Q: The target is peptidyl-prolyl cis-trans isomerase from Capnocytophaga canimorsus.

Target sequence: MNTYVDSEHGFKYHYIRQNPEATYTAKFGDIVTYTYGITNLEGKTIYEITPTPLVYYVDKEELFYGLRTALKILKENETARFFFPSEIAFGYHGDKNKIGSNQPIIVEVTVLKIEKEEKSTSENQQ

Starting minibinder: DARLRAILKRYGLSPEPLARVLAAVRRVDPNTAEGRRRLEIRREVAEIFGITEAYEEARRALR

Here is the predicted structure of the unmutated complex.
Amino acid sequence: MNTYVDSEHGFKYHYIRQNPEATYTAKFGDIVTYTYGITNLEGKTIYEITPTPLVYYVDKEELFYGLRTALKILKENETARFFFPSEIAFGYHGDKNKIGSNQPIIVEVTVLKIEKEEKSTSENQQ
Amino acid sequence: DARLRAILKRYGLSPEPLARVLAAVRRVDPNTAEGRRRLEIRREVAEIFGITEAYEEARRALR
Repeated sequence: MNTYVDSEHGFKYHYIRQNPEATYTAKFGDIVTYTYGITNLEGKTIYEITPTPLVYYVDKEELFYGLRTALKILKENETARFFFPSEIAFGYHGDKNKIGSNQPIIVEVTVLKIEKEEKSTSENQQ
Repeated sequence: DARLRAILKRYGLSPEPLARVLAAVRRVDPNTAEGRRRLEIRREVAEIFGITEAYEEARRALR
């Protein structure tokens, strides 16, 4: 039996791999290196896990709400499976490809690295 | 169950379609990595939606 976390954003998730040594989660402007894959509720693959890691500049780029949130939940070297209702994923319009209207999805996310946003030299010397 | 109904509504699901999907477990090959992952995910869905007993019963009835 997995321990499912109820997020305040209306979805459930559980960790596949936790990193007890990590304490930092990404903030606005940080750079997250990650991979993800998507299945339907039957576990059938819709999108394979990305073979090359992706880079997300937190809240400086568009991602569907669930994934954007997931990347701020996971710490470095953590993997979790997120169960998104459609309104947290691609909603009524779907993704205009393999995910149709009002489809819940399951997204397995791994965060490989979190890099803090680089600050100006004057700010760093305070 | 009001909890189950609320969860199903949040995910936009009806209990009968979901039960049919999970009960179709025999369409998955448990001897492959893909099949094992699909079975794992179906168990997780059953746990989230509170239908674990029905799912496990359907699993046992297959063999």

A: Every structure and outcome here is a computational prediction, not a measurement.

Q: In the binder, Leu13 and Val45 both rest against target Leu41. What happens with Leu13 to Asn and Val45 to Lys?

A: The design is predicted to bind far more weakly, and it has no reliable placement on the target. Polar side chains probably suit the hydrophobic Leu41 poorly, though either substitution could be responsible.

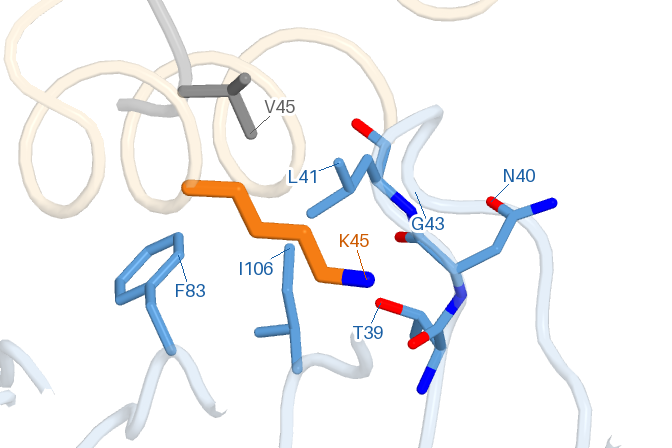
Val45 to Lys, overlaid on the earlier pose near target Leu41, Phe83 and Ile106, with the old side chain gray, the new one orange and target residues blue. Each close-up shows one of several predicted models, with close polar atoms joined by dashes; the description keeps to bonds found in a majority of the models.

Q: Back on the starting binder, what about Leu13 to Glu with Val21 to Asn? The old residues touch target Leu41 and Glu42, respectively.

A: It underperforms in silico. Glu13 has no lasting partner, and Asn21 only grazes target Glu42. The loss of nonpolar packing is a likely cause, and the starting binder remains the best design so far.

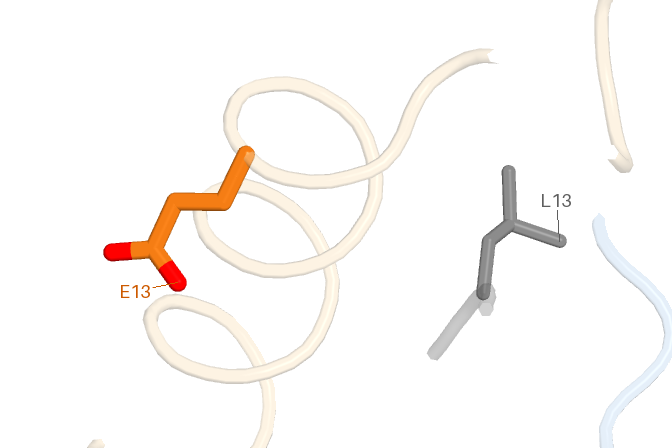
Leu13 to Glu, with the old binder overlaid on the new pose.

Q: In the binder's third helix, Ile41 lies against target Gly43 and Arg81. Binder Glu44 forms a salt bridge with that arginine, hydrogen bonds to target Asn2 and His14, and packs against Tyr4 and Phe83. How do Ile41 to Arg and Glu44 to Asp fare?

A: They are predicted to be strongly deleterious, leaving no trustworthy pose. The new arginine may repel target Arg81, while the shorter aspartate may not reach the glutamate's partners.

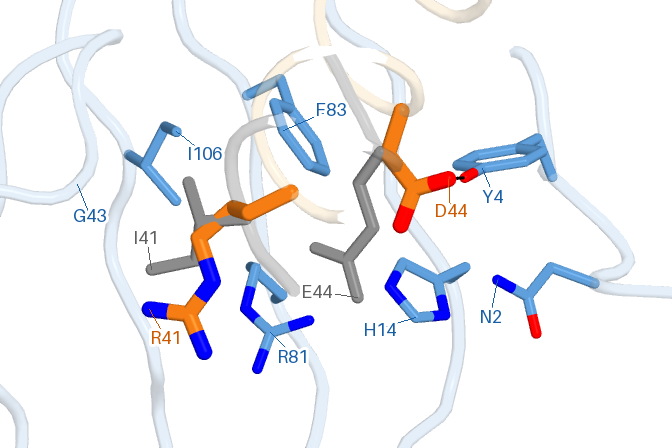
Ile41 to Arg and Glu44 to Asp, with target Asn2, Tyr4, His14 and Arg81.

Q: Binder Ile7 in the first helix and Ala24 in the second make no consistent target contact. What do Ile7 to Leu and Ala24 to Asp do?

A: This design is predicted to bind much more tightly and becomes the best design so far, so both substitutions carry forward. Leu7 packs against target Lys12, while Asp24 has no regular partner. Leucine's different branching may fit the lysine's hydrocarbon stem better, but neither substitution can be credited alone.

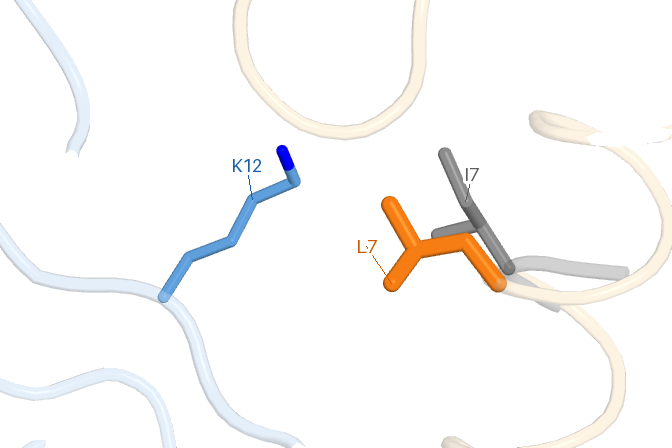
Ile7 to Leu beside target Lys12.

Q: On that background, binder Tyr11 hydrogen bonds to the backbone of target Phe83 and sits against Phe83, Phe84 and Pro85. What if Tyr11 to Phe accompanies Glu44 to Lys, at the salt bridge to target Arg81?

A: The result is far inferior by the score. The binder shifts, and neither new residue holds a target contact. Phenylalanine lacks the hydrogen-bonding hydroxyl and lysine reverses the charge facing Arg81, so two anchors plausibly fail together.

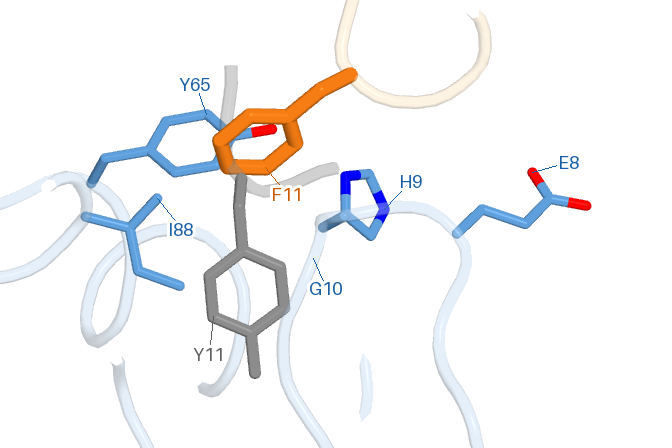
Tyr11 to Phe, with the old binder overlaid on the new pose near target Glu8, His9, Gly10 and Tyr65.

Q: Binder Arg38 rests on target Gly43 and Lys44. What about Arg38 to His, with Glu44 to Trp at the site facing target His14 and Arg81?

A: It underperforms by a wide margin in silico. His38 hydrogen bonds to the backbone of target Gly43 and Lys44. Trp44 spreads over a broad target patch including Tyr4, His14 and Phe83, but loses the glutamate's salt bridge and hydrogen bonds. Extra packing may be no replacement for that polar network.

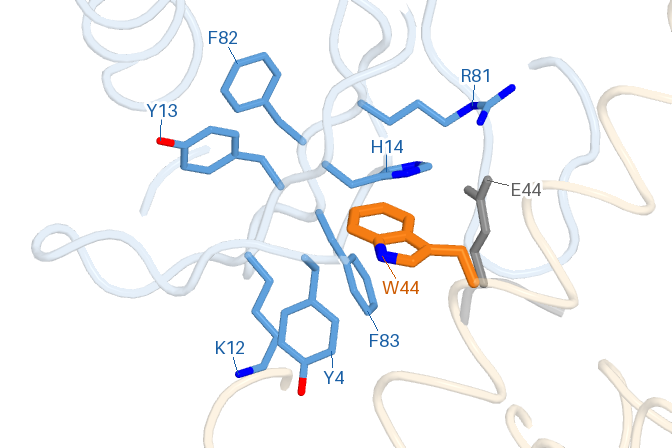
Glu44 to Trp among target Tyr4, Lys12, His14, Arg81 and Phe83.

Q: Binder Arg37 pairs with target Glu108 but lies near the like-charged Arg81, and binder Val45 touches target Leu41 and Phe83. What follows from Arg37 to Trp and Val45 to Leu?

A: Predicted binding is much weaker. Trp37 packs against target Thr39, Gly43 and Arg81 and bonds to the Gly43 backbone, while Leu45 keeps valine's partners. The salt bridge goes, as does binder Val21's contact with target Glu42, so lost charge pairing or added bulk could be the cause.

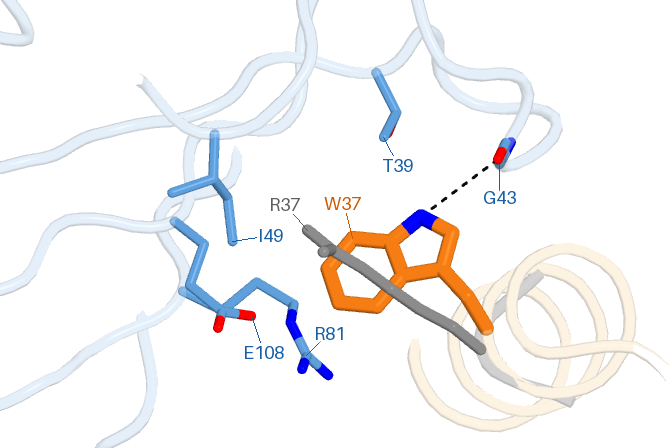
Arg37 to Trp near target Thr39, Gly43, Arg81 and Glu108.

Q: Binder Leu22 only brushes target Leu41 and Glu42. How does Leu22 to Val do with Glu44 to Leu, replacing the partner of target Asn2, His14 and Arg81?

A: The pair is predicted to be highly deleterious. Val22 makes no stable contact, and Leu44 retains only packing against target His14 and Phe83. Binder Glu47 also trades its hydrogen bond to target Tyr4 for one to Thr3. The missing carboxylate at binder position 44 is the likelier cost.

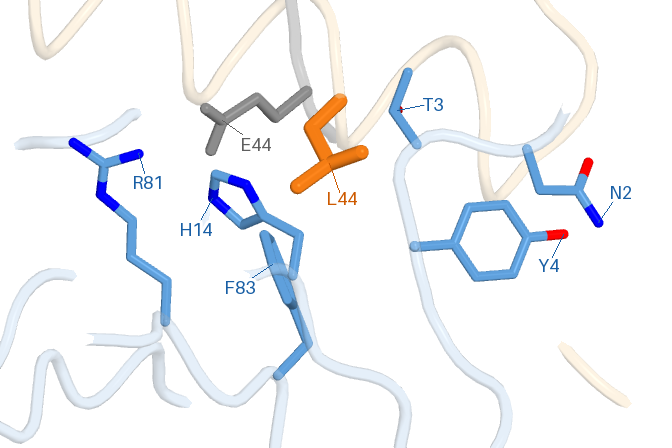
Glu44 to Leu with target Asn2, Tyr4, His14, Arg81 and Phe83.

Q: Suppose that same Glu44 to Leu comes with Arg42 to Glu. Binder Arg42 packs against target Glu42 and hydrogen bonds to its backbone.

A: That design is far inferior by the score and has no dependable pose. Besides removing the partner of target Arg81, it may set one acid against another at target Glu42.

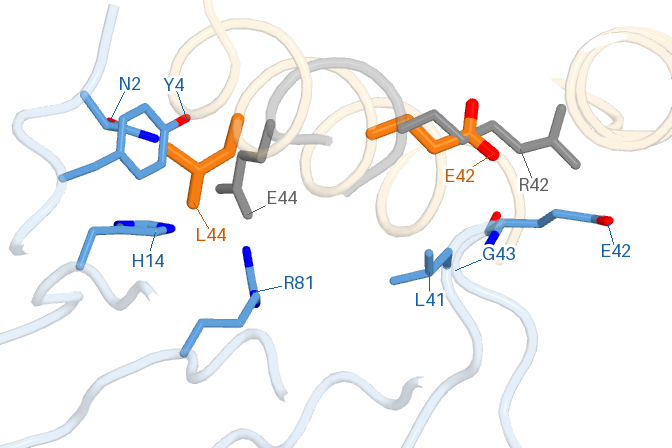
Glu44 to Leu and Arg42 to Glu, overlaid on the earlier pose near target His14, Glu42 and Arg81.

Q: Binder Glu47 touches target Met1 and Tyr4 and hydrogen bonds to the tyrosine. What does Glu47 to Val do alone?

A: It is predicted to weaken binding greatly. Val47 still touches target Tyr4, but the hydrogen bond and the Met1 contact disappear. This position seems to need glutamate's reach and its ability to accept a hydrogen bond.

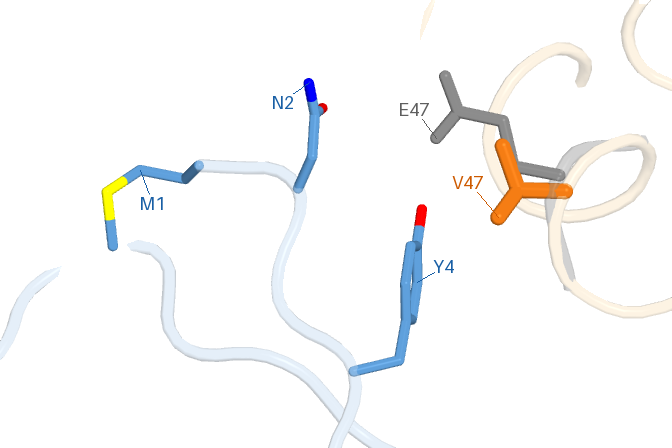
Glu47 to Val beside target Met1, Asn2 and Tyr4.

Q: Binder Arg10 bonds to the backbone of target Gly10 and touches Pro85, while binder Tyr11 covers target Phe83 through Pro85. What about Arg10 to Glu and Tyr11 to Arg?

A: The design underperforms heavily in silico. Neither new residue keeps a partner, and binder Leu7, Leu13 and Val21 lose their packing too. A charged residue probably cannot stand in for tyrosine on this nonpolar patch, and the charge reversal next door may add to the damage.

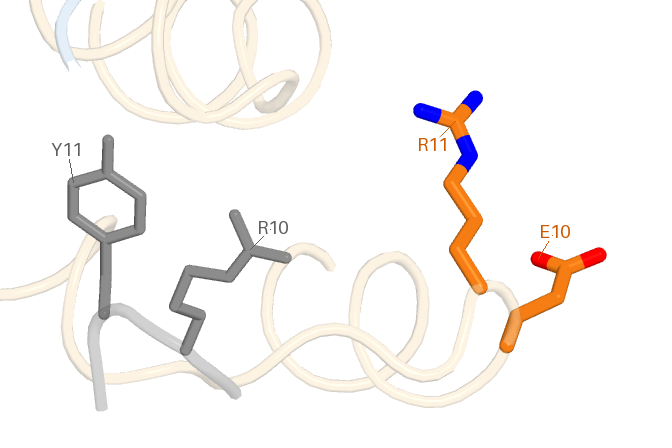
Arg10 to Glu and Tyr11 to Arg, with the old binder overlaid on the new pose.

Q: How about Val28 to Ile, at a binder loop position with no regular target contact, plus Arg42 to Met, at the backbone bond to target Glu42?

A: It is inferior by the score to the best design so far. Ile28 stays off the target, and Met42 packs against target Glu42 without the hydrogen bond. Binder Arg38 picks up that bond but nears target Lys44, and binder Asp24 nears target Glu42. Those like-charge encounters might contribute.

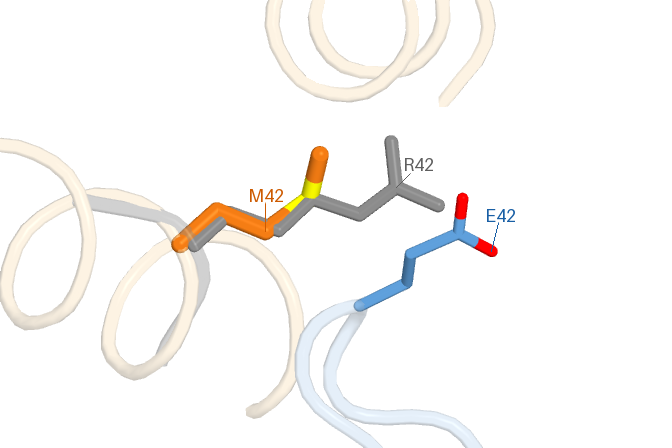
Arg42 to Met beside target Glu42.

Q: What about Arg10 to Ala and Arg38 to Tyr? The first arginine contacts target Gly10 and Pro85, the second Gly43 and Lys44.

A: Binding is predicted to be much weaker. Ala10 merely skims target Pro85, Tyr38 settles against target Glu42 and Gly43, and binder Leu7 and Val21 lose contacts. Alanine may be too short to support the first helix against the target, though the tyrosine could share the blame.

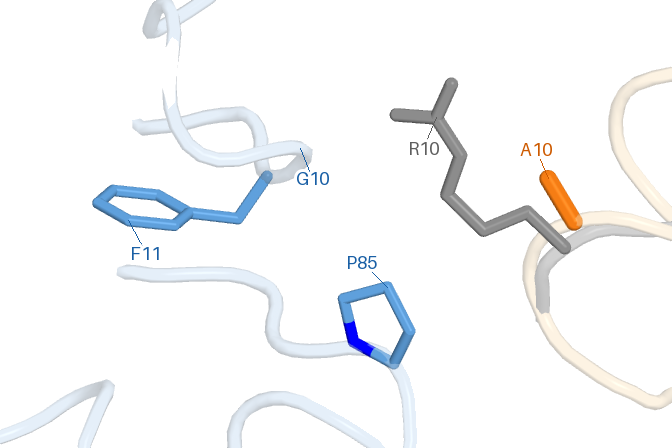
Arg10 to Ala near target Gly10, Phe11 and Pro85.

Q: Neither Lys9 nor Val28 of the binder has a lasting target contact. What comes of Lys9 to Glu and Val28 to Thr?

A: They are predicted to be strongly deleterious. Both remain without partners. Binder Val45 loses target Phe83, but other contacts form, so the interface offers no clear explanation.

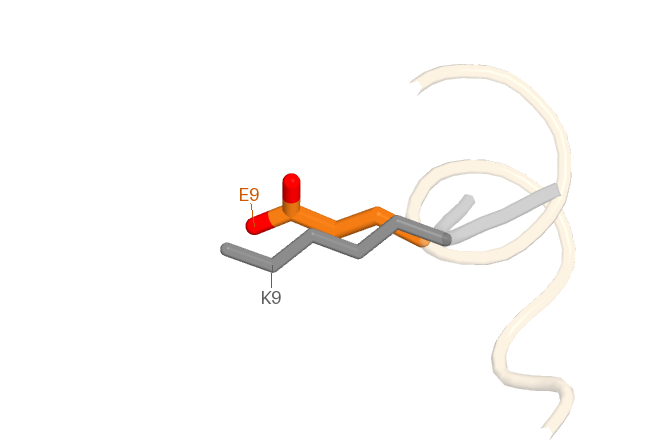
Lys9 to Glu in the binder.

Q: Binder Glu40 just grazes target Arg81, and binder Glu47 hydrogen bonds to target Tyr4. How do Glu40 to Arg and Glu47 to Asn fare?

A: They fall far behind in silico. Arg40 finds no partner, Asn47 scarcely reaches target Tyr4, and binder Glu44 loses its packing against target Phe83. As with valine, a shorter side chain at binder position 47 may explain the loss, even though this one is polar.

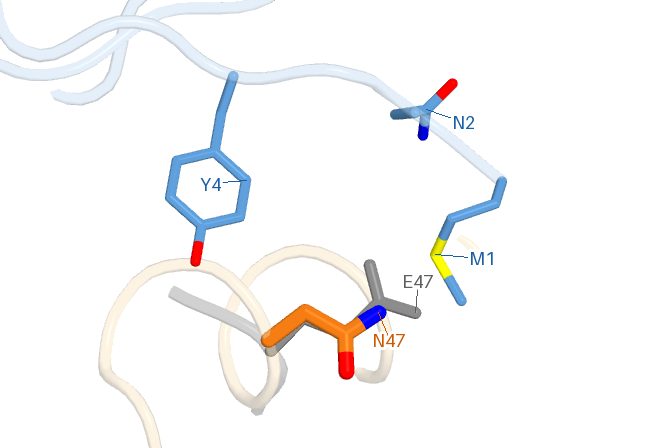
Glu47 to Asn with target Met1, Asn2 and Tyr4.

Q: What about Arg10 to Tyr and Tyr11 to Trp, where the binder meets target Gly10 and Phe83 through Pro85?

A: The design is far inferior by the score. Tyr10 preserves the bond to target Gly10. Trp11 covers the same patch and reaches target Pro104, but makes no bond to the Phe83 backbone, and binder Leu7 loses target Lys12. The hydroxyl of Tyr11 may matter more than a larger ring.

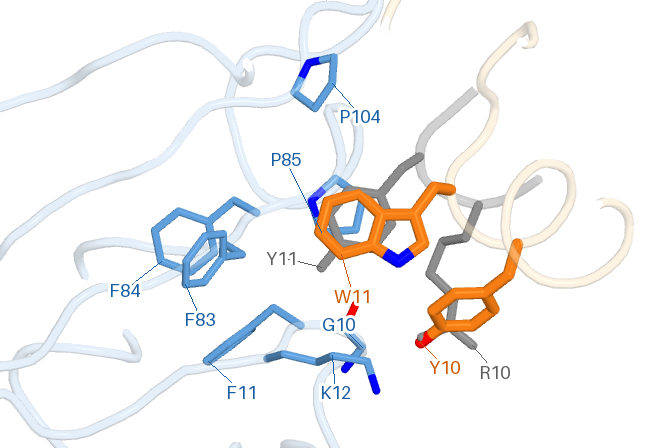
Arg10 to Tyr and Tyr11 to Trp near target Gly10, Phe83, Phe84, Pro85 and Pro104.

Q: And Arg10 to His with Arg42 to His? These arginines bond to the target backbone at Gly10 and Glu42.

A: It is predicted to bind more weakly. Both backbone bonds survive, but His42 no longer packs against target Glu42. Binder Val45 also loses target Leu41 and Phe83, and binder Leu7 loses Lys12. The shorter histidines perhaps keep their bonds at the expense of nearby packing.

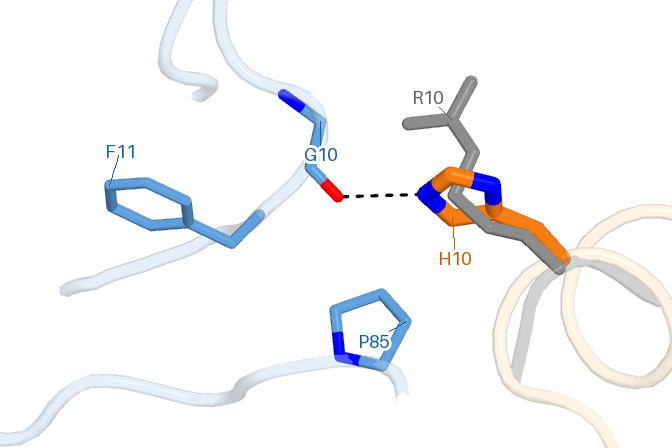
Arg10 to His beside target Gly10, Phe11 and Pro85.

Q: What does Arg42 to Met do alone, given the arginine's packing and backbone bond at target Glu42?

A: It outperforms the best design so far in silico and is kept. Met42 retains the packing without the bond, and binder Arg20 forms a salt bridge with target Glu42. Binder Arg10 leaves target Gly10 to pair with Asp6, binder Leu13 gains target Pro104, and binder Leu7 loses target Lys12. A flexible, neutral side chain may let the interface settle more favorably. The comparison also suggests that Val28 to Ile is the liability in the earlier pairing.

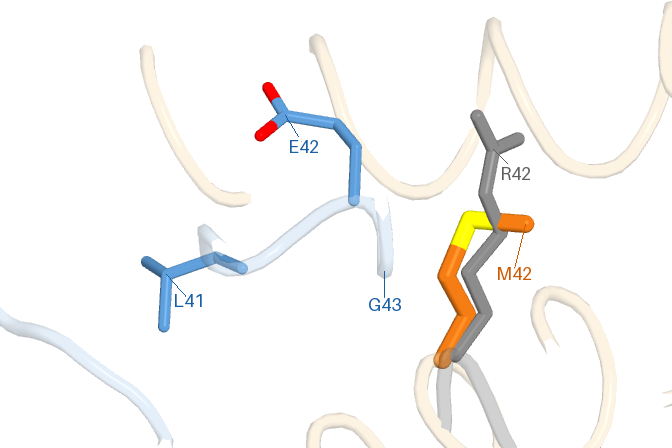
Arg42 to Met with target Leu41, Glu42 and Gly43.

Q: Which design is best overall?

A: The one carrying Ile7 to Leu, Ala24 to Asp and Arg42 to Met. It is predicted to bind far more tightly than the starting binder, with a confidently modelled interface.

Final sequence: DARLRALLKRYGLSPEPLARVLADVRRVDPNTAEGRRRLEIMREVAEIFGITEAYEEARRALR

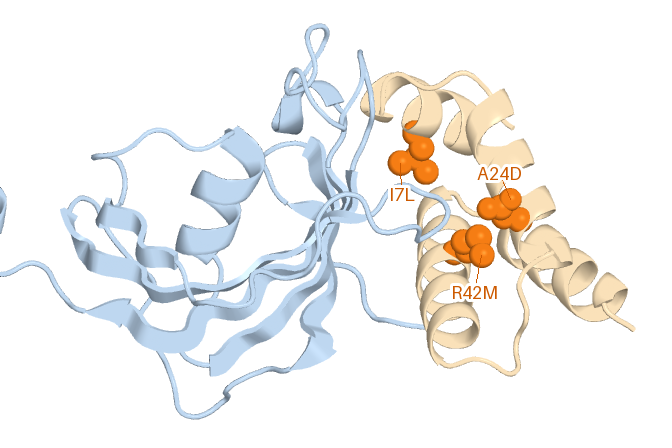
The whole final complex, with the target pale blue, the binder pale orange and the substituted Leu7, Asp24 and Met42 side chains as orange spheres.

Q: What does this target want from a binder?

A: The predictions favor two long acidic side chains on the binder's third helix: Glu44, facing target Asn2, His14 and Arg81, and Glu47, reaching target Tyr4. On the first helix they favor Tyr11, whose ring covers target Phe83 through Pro85 while it hydrogen bonds to the backbone, with Arg10 beside it. Nonpolar binder residues Leu13, Val21, Ile41, Val45 and Ile48 supply the surrounding packing. Methionine is preferred to arginine at binder position 42, and Leu7 and Asp24 are favored as a pair.

Designs that shorten, neutralize or reverse the two glutamates, replace Tyr11, or put polar groups against target Leu41 all fare worse in the predictions, as do those adding large aromatic rings. Changes at binder Val28 also deserve caution despite its lack of target contact. Only Glu47 to Val and Arg42 to Met appear as single substitutions, so the other preferences are less certain.